The binder covers a surface of GTP cyclohydrolase from Sphingomonadaceae made of a helical stretch, a neighbouring strand and a proline-rich loop. The starting design is a three-helix minibinder of 63 residues. All structures and binding changes here are computed, not measured, and reflect how a prediction rates each variant's interface.

Target sequence: MIVAILTYKTPLETVDLHRAAHIDWLRNRYADGSMLASGRQTPPTGGVLLLRGTRAAAEALLAEDPFAVHDVADYALHEFTPTMTAPGLEALAE

Starting design: NKTEEEKKQEVIEALDRFFEDTLEETGDEEKAMALSSSMQARLIALYEEGKYDYEDLALMIGN

Computed backbone of the complex, before any changes:
Amino acid sequence: MIVAILTYKTPLETVDLHRAAHIDWLRNRYADGSMLASGRQTPPTGGVLLLRGTRAAAEALLAEDPFAVHDVADYALHEFTPTMTAPGLEALAE
Amino acid sequence: NKTEEEKKQEVIEALDRFFEDTLEETGDEEKAMALSSSMQARLIALYEEGKYDYEDLALMIGN
Repeated sequence: MIVAILTYKTPLETVDLHRAAHIDWLRNRYADGSMLASGRQTPPTGGVLLLRGTRAAAEALLAEDPFAVHDVADYALHEFTPTMTAPGLEALAE
Repeated sequence: NKTEEEKKQEVIEALDRFFEDTLEETGDEEKAMALSSSMQARLIALYEEGKYDYEDLALMIGN
């Protein structure tokens, strides 16, 4: 599993120009099963994405994110293996 | 099922949270207001294009 931490490197006004396309991309990642969760950071300095799969697969998917295509954010990827989960989230450890 | 008014209210609440989070980050009320107003103007324009509904707008603020 991959945790991708996005940090904006453009003004928020520039990020806002690409939010609609970013949401469209996210929906495709939820539909193909690669995206498990996503959200804006608090404070709104970037976002966090939870992706199923390998680091290499996640890098390929993230390269198509409009925020990556338009150079809006930097991505920091952390790979881990879920071994403990809350009840109802056991699928994360598969 | 949520009404259109409930969905609109969720967008308003999400913009309020964005303002509060931005104010905490910057310590600058004028900047937080300007950024929130800029986002709101963008969301209104997207809504008026007819491709996006209030649920889409809330996701844009939250992602």

On the binder's first helix, Phe18 lies against target Leu12, Arg40 and Pro44, while Asp21 forms a salt bridge with that arginine. Binder Leu35, Met39 and Leu46 follow the target's helical stretch, and binder Asp56 pairs with target Arg27. The binder's C-terminal residues, Met60 to Asn63, hydrogen-bond to the target's Arg19 and its strand from Ser38 to Arg40.

Predicted effect on affinity, F18N with M60E and N63S: detrimental. The mutant cannot be placed reliably on the target, so its contacts are unknown. Binder Phe18 and Met60 offer nonpolar packing that their polar replacements may not match, and serine has less reach than Asn63, but the three effects cannot be separated.

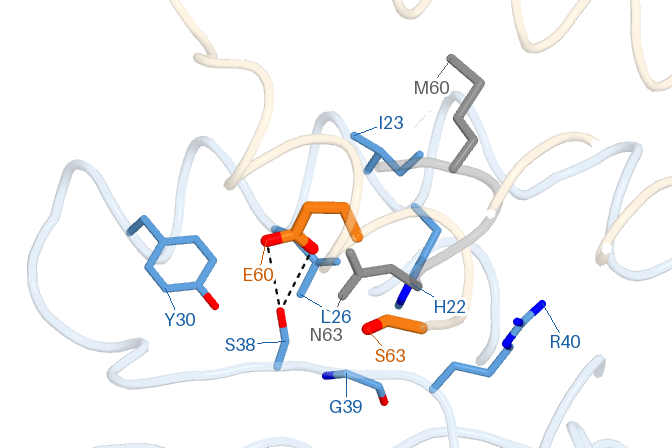
N63S and M60E near target Ile23, Leu26, Ser38 and Arg40, with old side chains gray, new ones orange and target residues blue. Here and below, any dashes link polar atoms that lie close in one sampled model; only those that persist from model to model count as bonds in the text.

The next mutant combines L35V and Q40L, and is predicted to bind more tightly than the starting design. Binder Val35 rests on target Leu12 as the leucine does, while binder position 40 makes no lasting target contact with either side chain. The contacts do not explain the gain. Both mutations are carried forward.

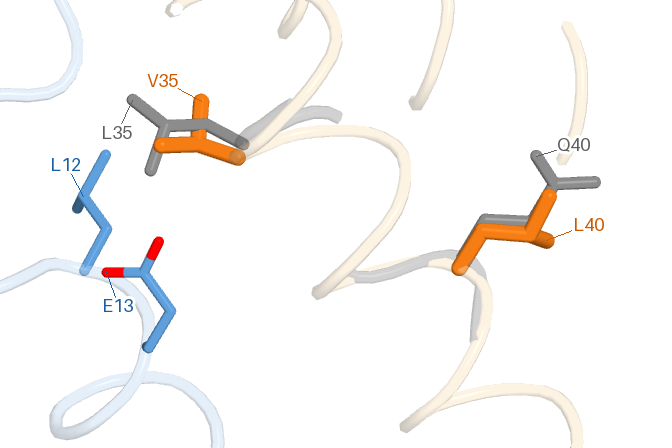
L35V and Q40L, shown with target Leu12 and Glu13.

The T22I mutant is expected to bind about as strongly as the best design so far. Binder Thr22 only grazes target Pro44, whereas isoleucine settles against its ring. The added nonpolar contact brings no evident advantage, and threonine stays.

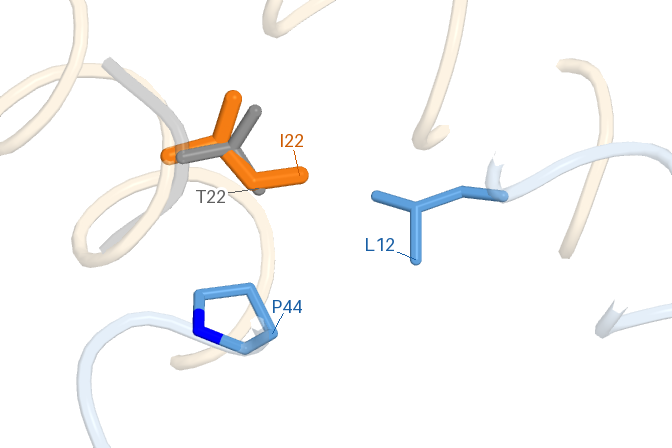
T22I beside target Leu12 and Pro44.

Computed effect on affinity, V35F: detrimental. Both side chains reach target Leu12 from the binder's second helix, so no contact is visibly lost. The aromatic ring may simply be too bulky to sit comfortably there, and valine is retained.

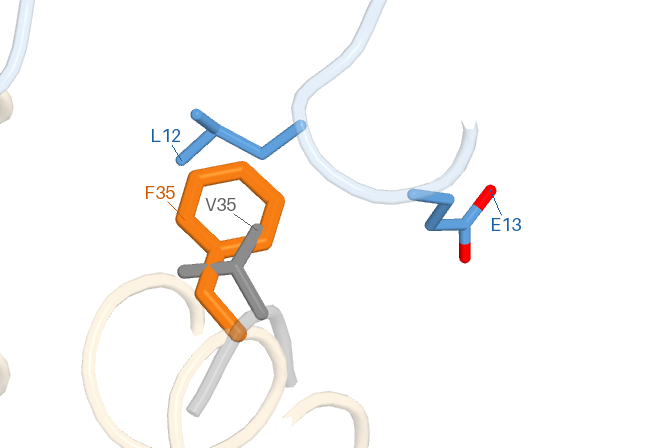
V35F beside target Leu12 and Glu13.

With M60F and N63Y together, the binder is modelled as binding far more loosely than the best design so far, and no dependable complex emerges. Binder Met60 normally lies across target Arg19, Ala20 and Ile23, and binder Asn63 hydrogen-bonds to target Ser38 and the Gly39 backbone. Two rigid rings may not fit where a flexible chain and a small amide do.

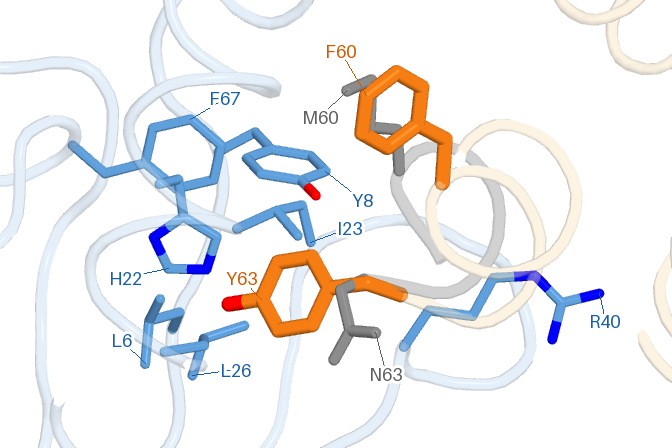
M60F and N63Y among target Tyr8, His22, Ile23, Leu26 and Arg40.

The L59E mutant is predicted to bind less strongly. Leu59, on the binder's third helix, only brushes target Ile23 and Arg27. Glutamate gains a salt bridge with that arginine, but a hydrogen bond between binder Tyr52 and target Asp24 disappears. The new charge pair apparently does not repay the disturbance nearby.

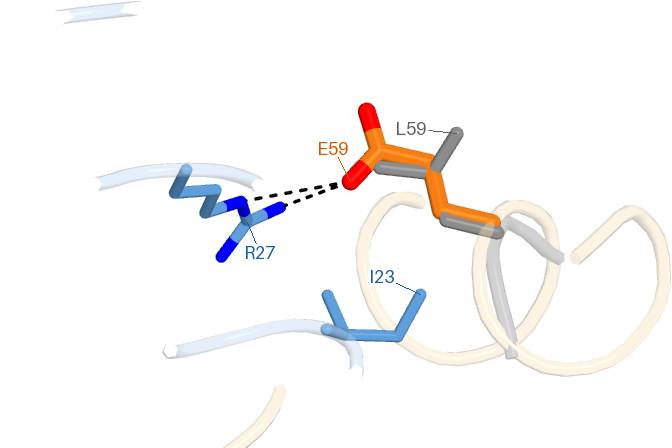
L59E beside target Ile23 and Arg27.

Effect on affinity, D21E: little or none expected. The longer acid keeps the salt bridge with target Arg40, and its packing moves along the target's loop from Pro44 to Thr42. Either length seems able to deliver the charge, and aspartate stays.

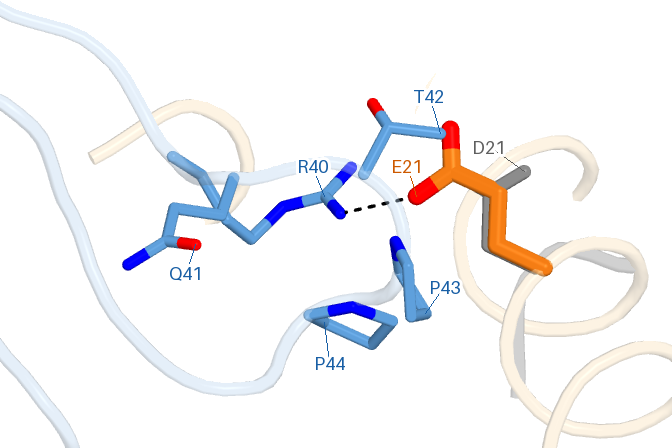
D21E beside target Arg40, Thr42 and Pro44.

F18S, V35A and D56Y are evaluated together, giving a far looser predicted binder than the best design so far. Its position on the target is uncertain. The first two mutations shrink side chains that cover target Arg40, Pro44 and Leu12, and the third removes the charge facing target Arg27. Any of these losses could contribute.

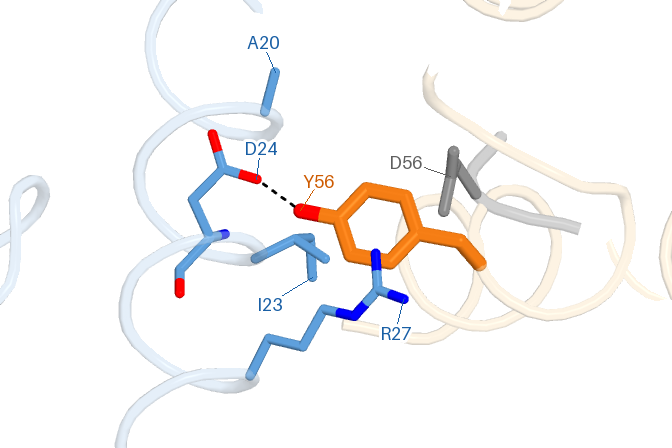
D56Y near target Ala20, Ile23, Asp24 and Arg27.

The mutant with M60D and N63Y is expected to bind much less strongly, and yields no trustworthy bound structure. Aspartate puts a short, charged group where methionine covers target Ala20 and Ile23, while tyrosine again replaces the binder's terminal amide. Since N63Y also accompanies M60F, neither pair reveals the cost of changing binder position 60 alone.

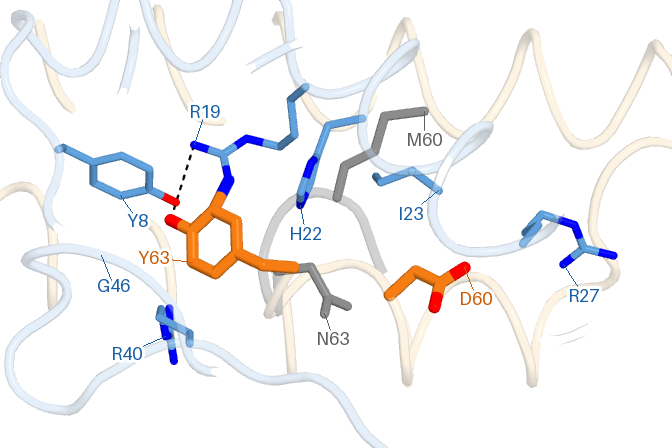
M60D and N63Y among target Arg19, His22, Ile23 and Arg40.

Modelled effect on affinity, L46K with D56S: strongly detrimental. No clear binding geometry is found. Lysine brings a charge to where binder Leu46 meets the methyl group of target Ala20, and serine cannot keep the salt bridge to target Arg27. Either could be costly.

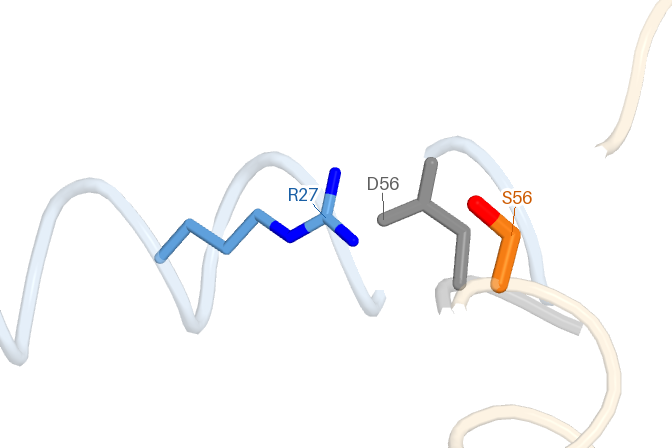
D56S beside target Arg27.

The pair E13K and E25A gives a mutant predicted to bind about as tightly as the best design so far. Binder position 13 has no persistent target contact with either charge, and binder Ala25 still touches target Pro43. That contact seems not to need glutamate's carboxylate. Neither mutation is kept.

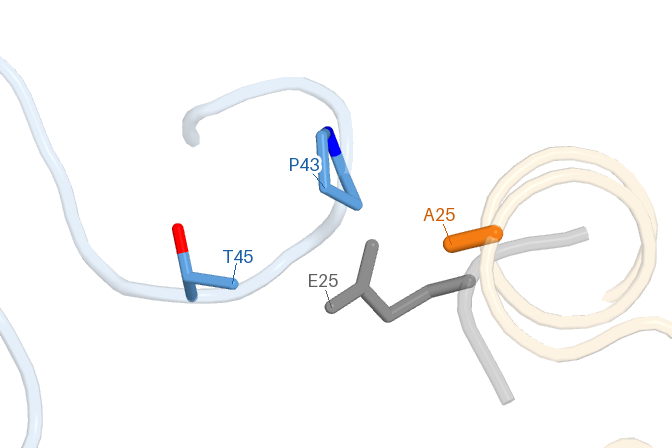
E25A beside target Pro43 and Thr45.

The mutant with E25R and N63Y is computed to bind far less strongly, with no reliable placement. Arginine reverses the charge beside target Pro43, and tyrosine displaces the amide that bonds to the target's strand. N63Y recurs in large losses with different partners, which casts suspicion on it without isolating it.

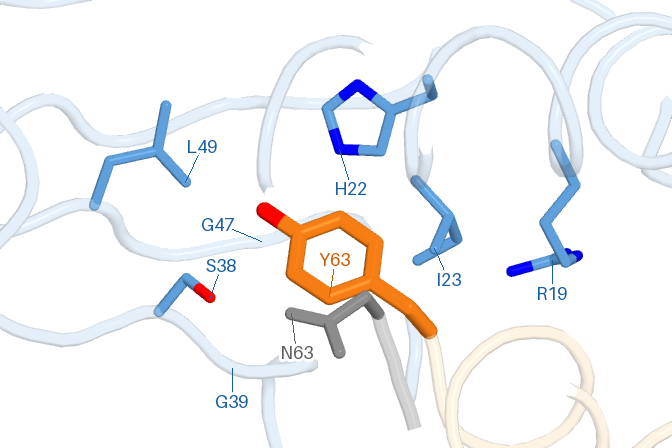
N63Y among target His22, Ile23, Ser38 and Gly39.

Predicted effect on affinity, F18Y with T22I and G62E: beneficial. Binder Tyr18 keeps a ring against target Arg40 and Pro44 and adds packing and a hydrogen bond to target Asp16. Binder Glu62 preserves glycine's backbone hydrogen bond with target Arg40 and adds a salt bridge to it. Binder Ile22 now meets target Leu12, and binder Tyr52 gains packing against target Asp24. Since T22I alone changes little, the new polar contacts are plausible contributors, though their shares are unknown. All three mutations are carried forward.

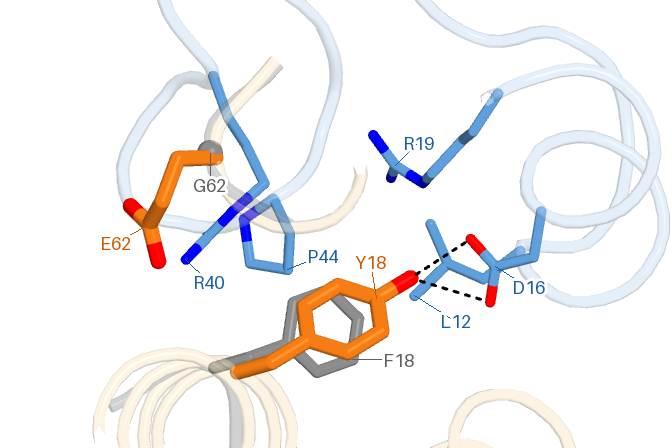
F18Y and G62E near target Asp16, Arg19, Arg40 and Pro44.

When D21E and N63H are evaluated together, the result is a looser predicted binder than the best design so far. Binder Glu21 still pairs with target Arg40 but leaves Pro44. Binder His63 keeps the hydrogen bond to target Ser38 but not the one to Gly39, and binder Glu62 loses both its links to target Arg40. As D21E is roughly neutral in an earlier design, the larger histidine may be unseating the tail.

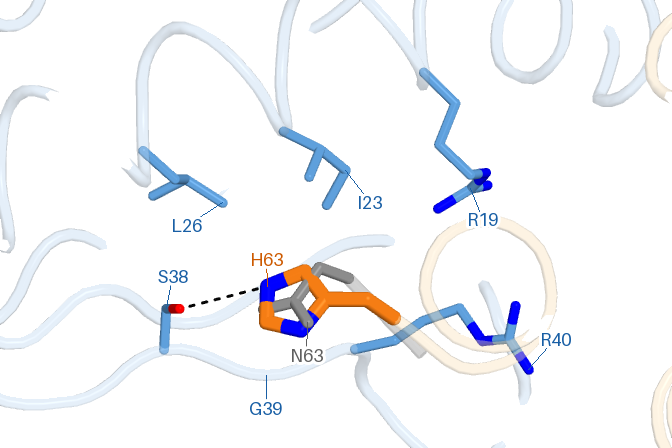
N63H among target Ile23, Leu26, Ser38, Gly39 and Arg40.

The mutant carrying R17F, E25V and D56E is expected to bind much less strongly. Binder position 17 loses its faint touch on target Arg40, binder Val25 stays on target Pro43, and binder Glu56 both pairs with and leans on target Arg27. Elsewhere, binder Asn63 gains a backbone hydrogen bond to target Arg19, while binder Glu62 loses its salt bridge. That loss may matter, but the contacts hardly account for so large a drop.

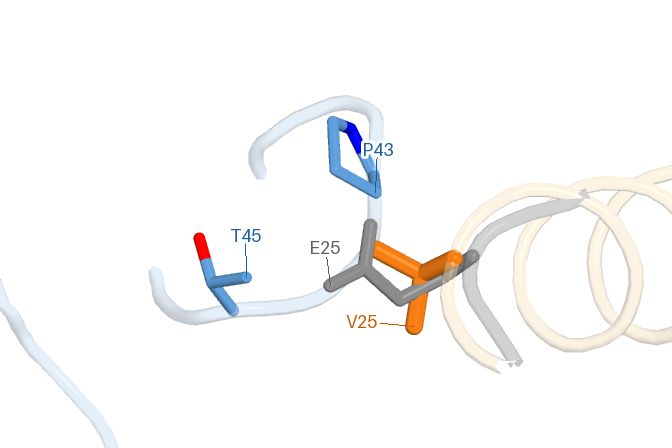
E25V beside target Pro43 and Thr45.

Computed effect on affinity, I22T with V35K: strongly detrimental. Binder Lys35 still touches target Leu12 and gains a salt bridge with Glu13, but binder Thr22 gives up the contact with that leucine. Binder Tyr18 also lets go of target Asp16, and binder Asp21 slides from target Pro44 to Thr42. Making this nonpolar cluster more polar appears to disturb its neighbours.

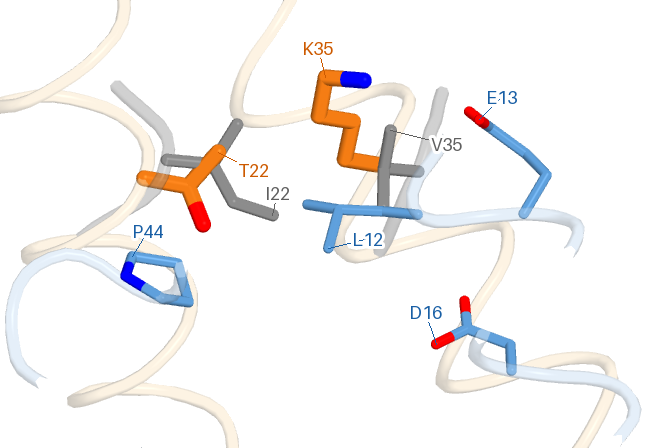
V35K and I22T near target Leu12, Glu13, Asp16 and Pro44.

Y18W is evaluated alone, and the mutant is modelled as binding about as tightly as the best design so far. Tryptophan keeps target Arg40 and Pro44 covered and trades the Asp16 hydrogen bond for packing against Leu12 and Arg19. Binder Asp21, Ile22 and Tyr52 each lose some packing. Gains and losses seem to cancel, and tyrosine stays.

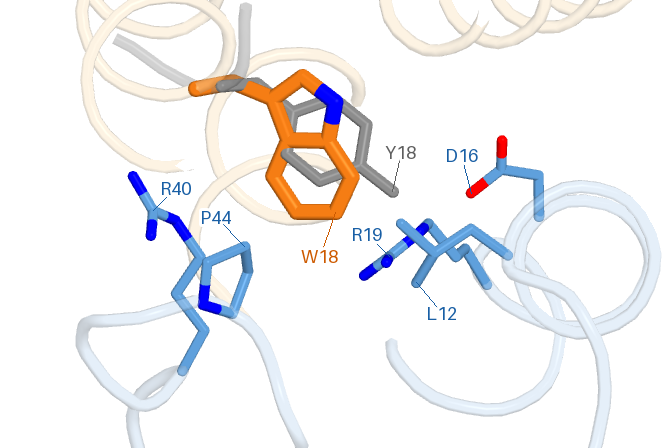
Y18W among target Leu12, Asp16, Arg19, Arg40 and Pro44.

The S38K mutant is predicted to bind more strongly. At this position on the binder's second helix, serine and lysine both only skim target Glu13, so direct contacts leave the gain unexplained. Longer-range attraction between lysine and that acid is one possibility. The mutation is kept.

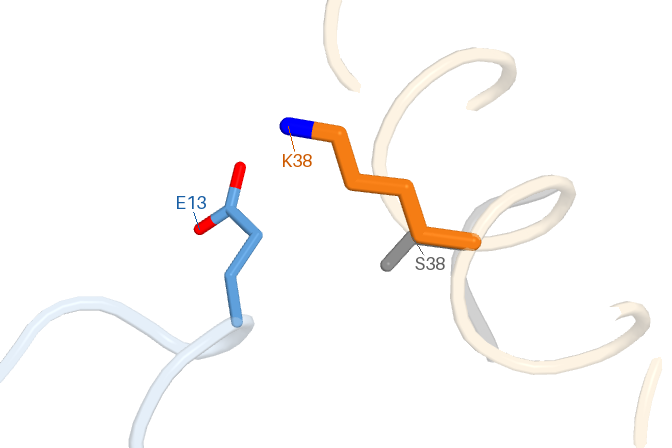
S38K beside target Glu13.

The best design overall carries F18Y, T22I, L35V, S38K, Q40L and G62E. It is predicted to bind far better than the start, with a confidently modelled interface.

Final design: NKTEEEKKQEVIEALDRYFEDILEETGDEEKAMAVSSKMLARLIALYEEGKYDYEDLALMIEN

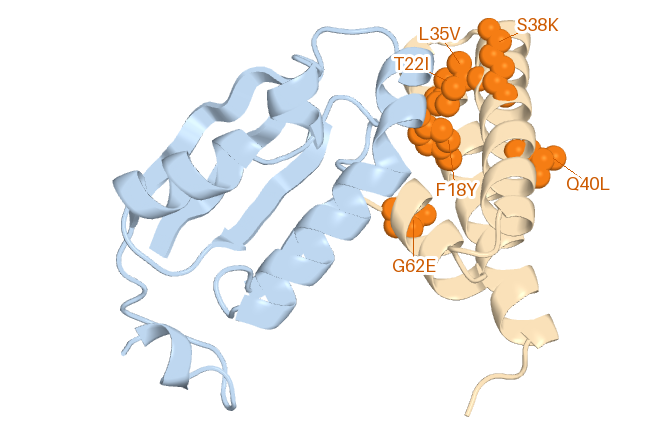
The final complex, with the target pale blue, the binder pale orange and side chains that differ from the start as orange spheres.

The predictions favor a binder that surrounds target Arg40, with acids at binder positions 21 and 62, backbone hydrogen bonds from 61 and 62, and an aromatic ring at 18. Tyrosine there also bonds to target Asp16, though tryptophan does about as well. Against target Leu12 they favor modest aliphatic side chains, binder Ile22 and Val35, with binder Lys38 near target Glu13.

Further along the target's helical stretch, the favored design keeps binder Leu46, Tyr52 and Met60 over target Ala20, binder Lys51 and Tyr52 at target Asp24, and binder Asp56 opposite target Arg27. Binder Met39 covers target Asp16, and binder Arg42 bonds to the backbone of target Asp16 and Leu17. The chain ends in a small amide, Asn63, that reaches target Ser38 and Gly39.

The predictions disfavor phenylalanine at binder position 35 and glutamate at 59. They also disfavor every mutant that replaces binder Leu46, Asp56, Met60 or Asn63, or removes the ring at 18, although those mutations occur only in combinations. An added salt bridge is not expected to help when established contacts are lost with it.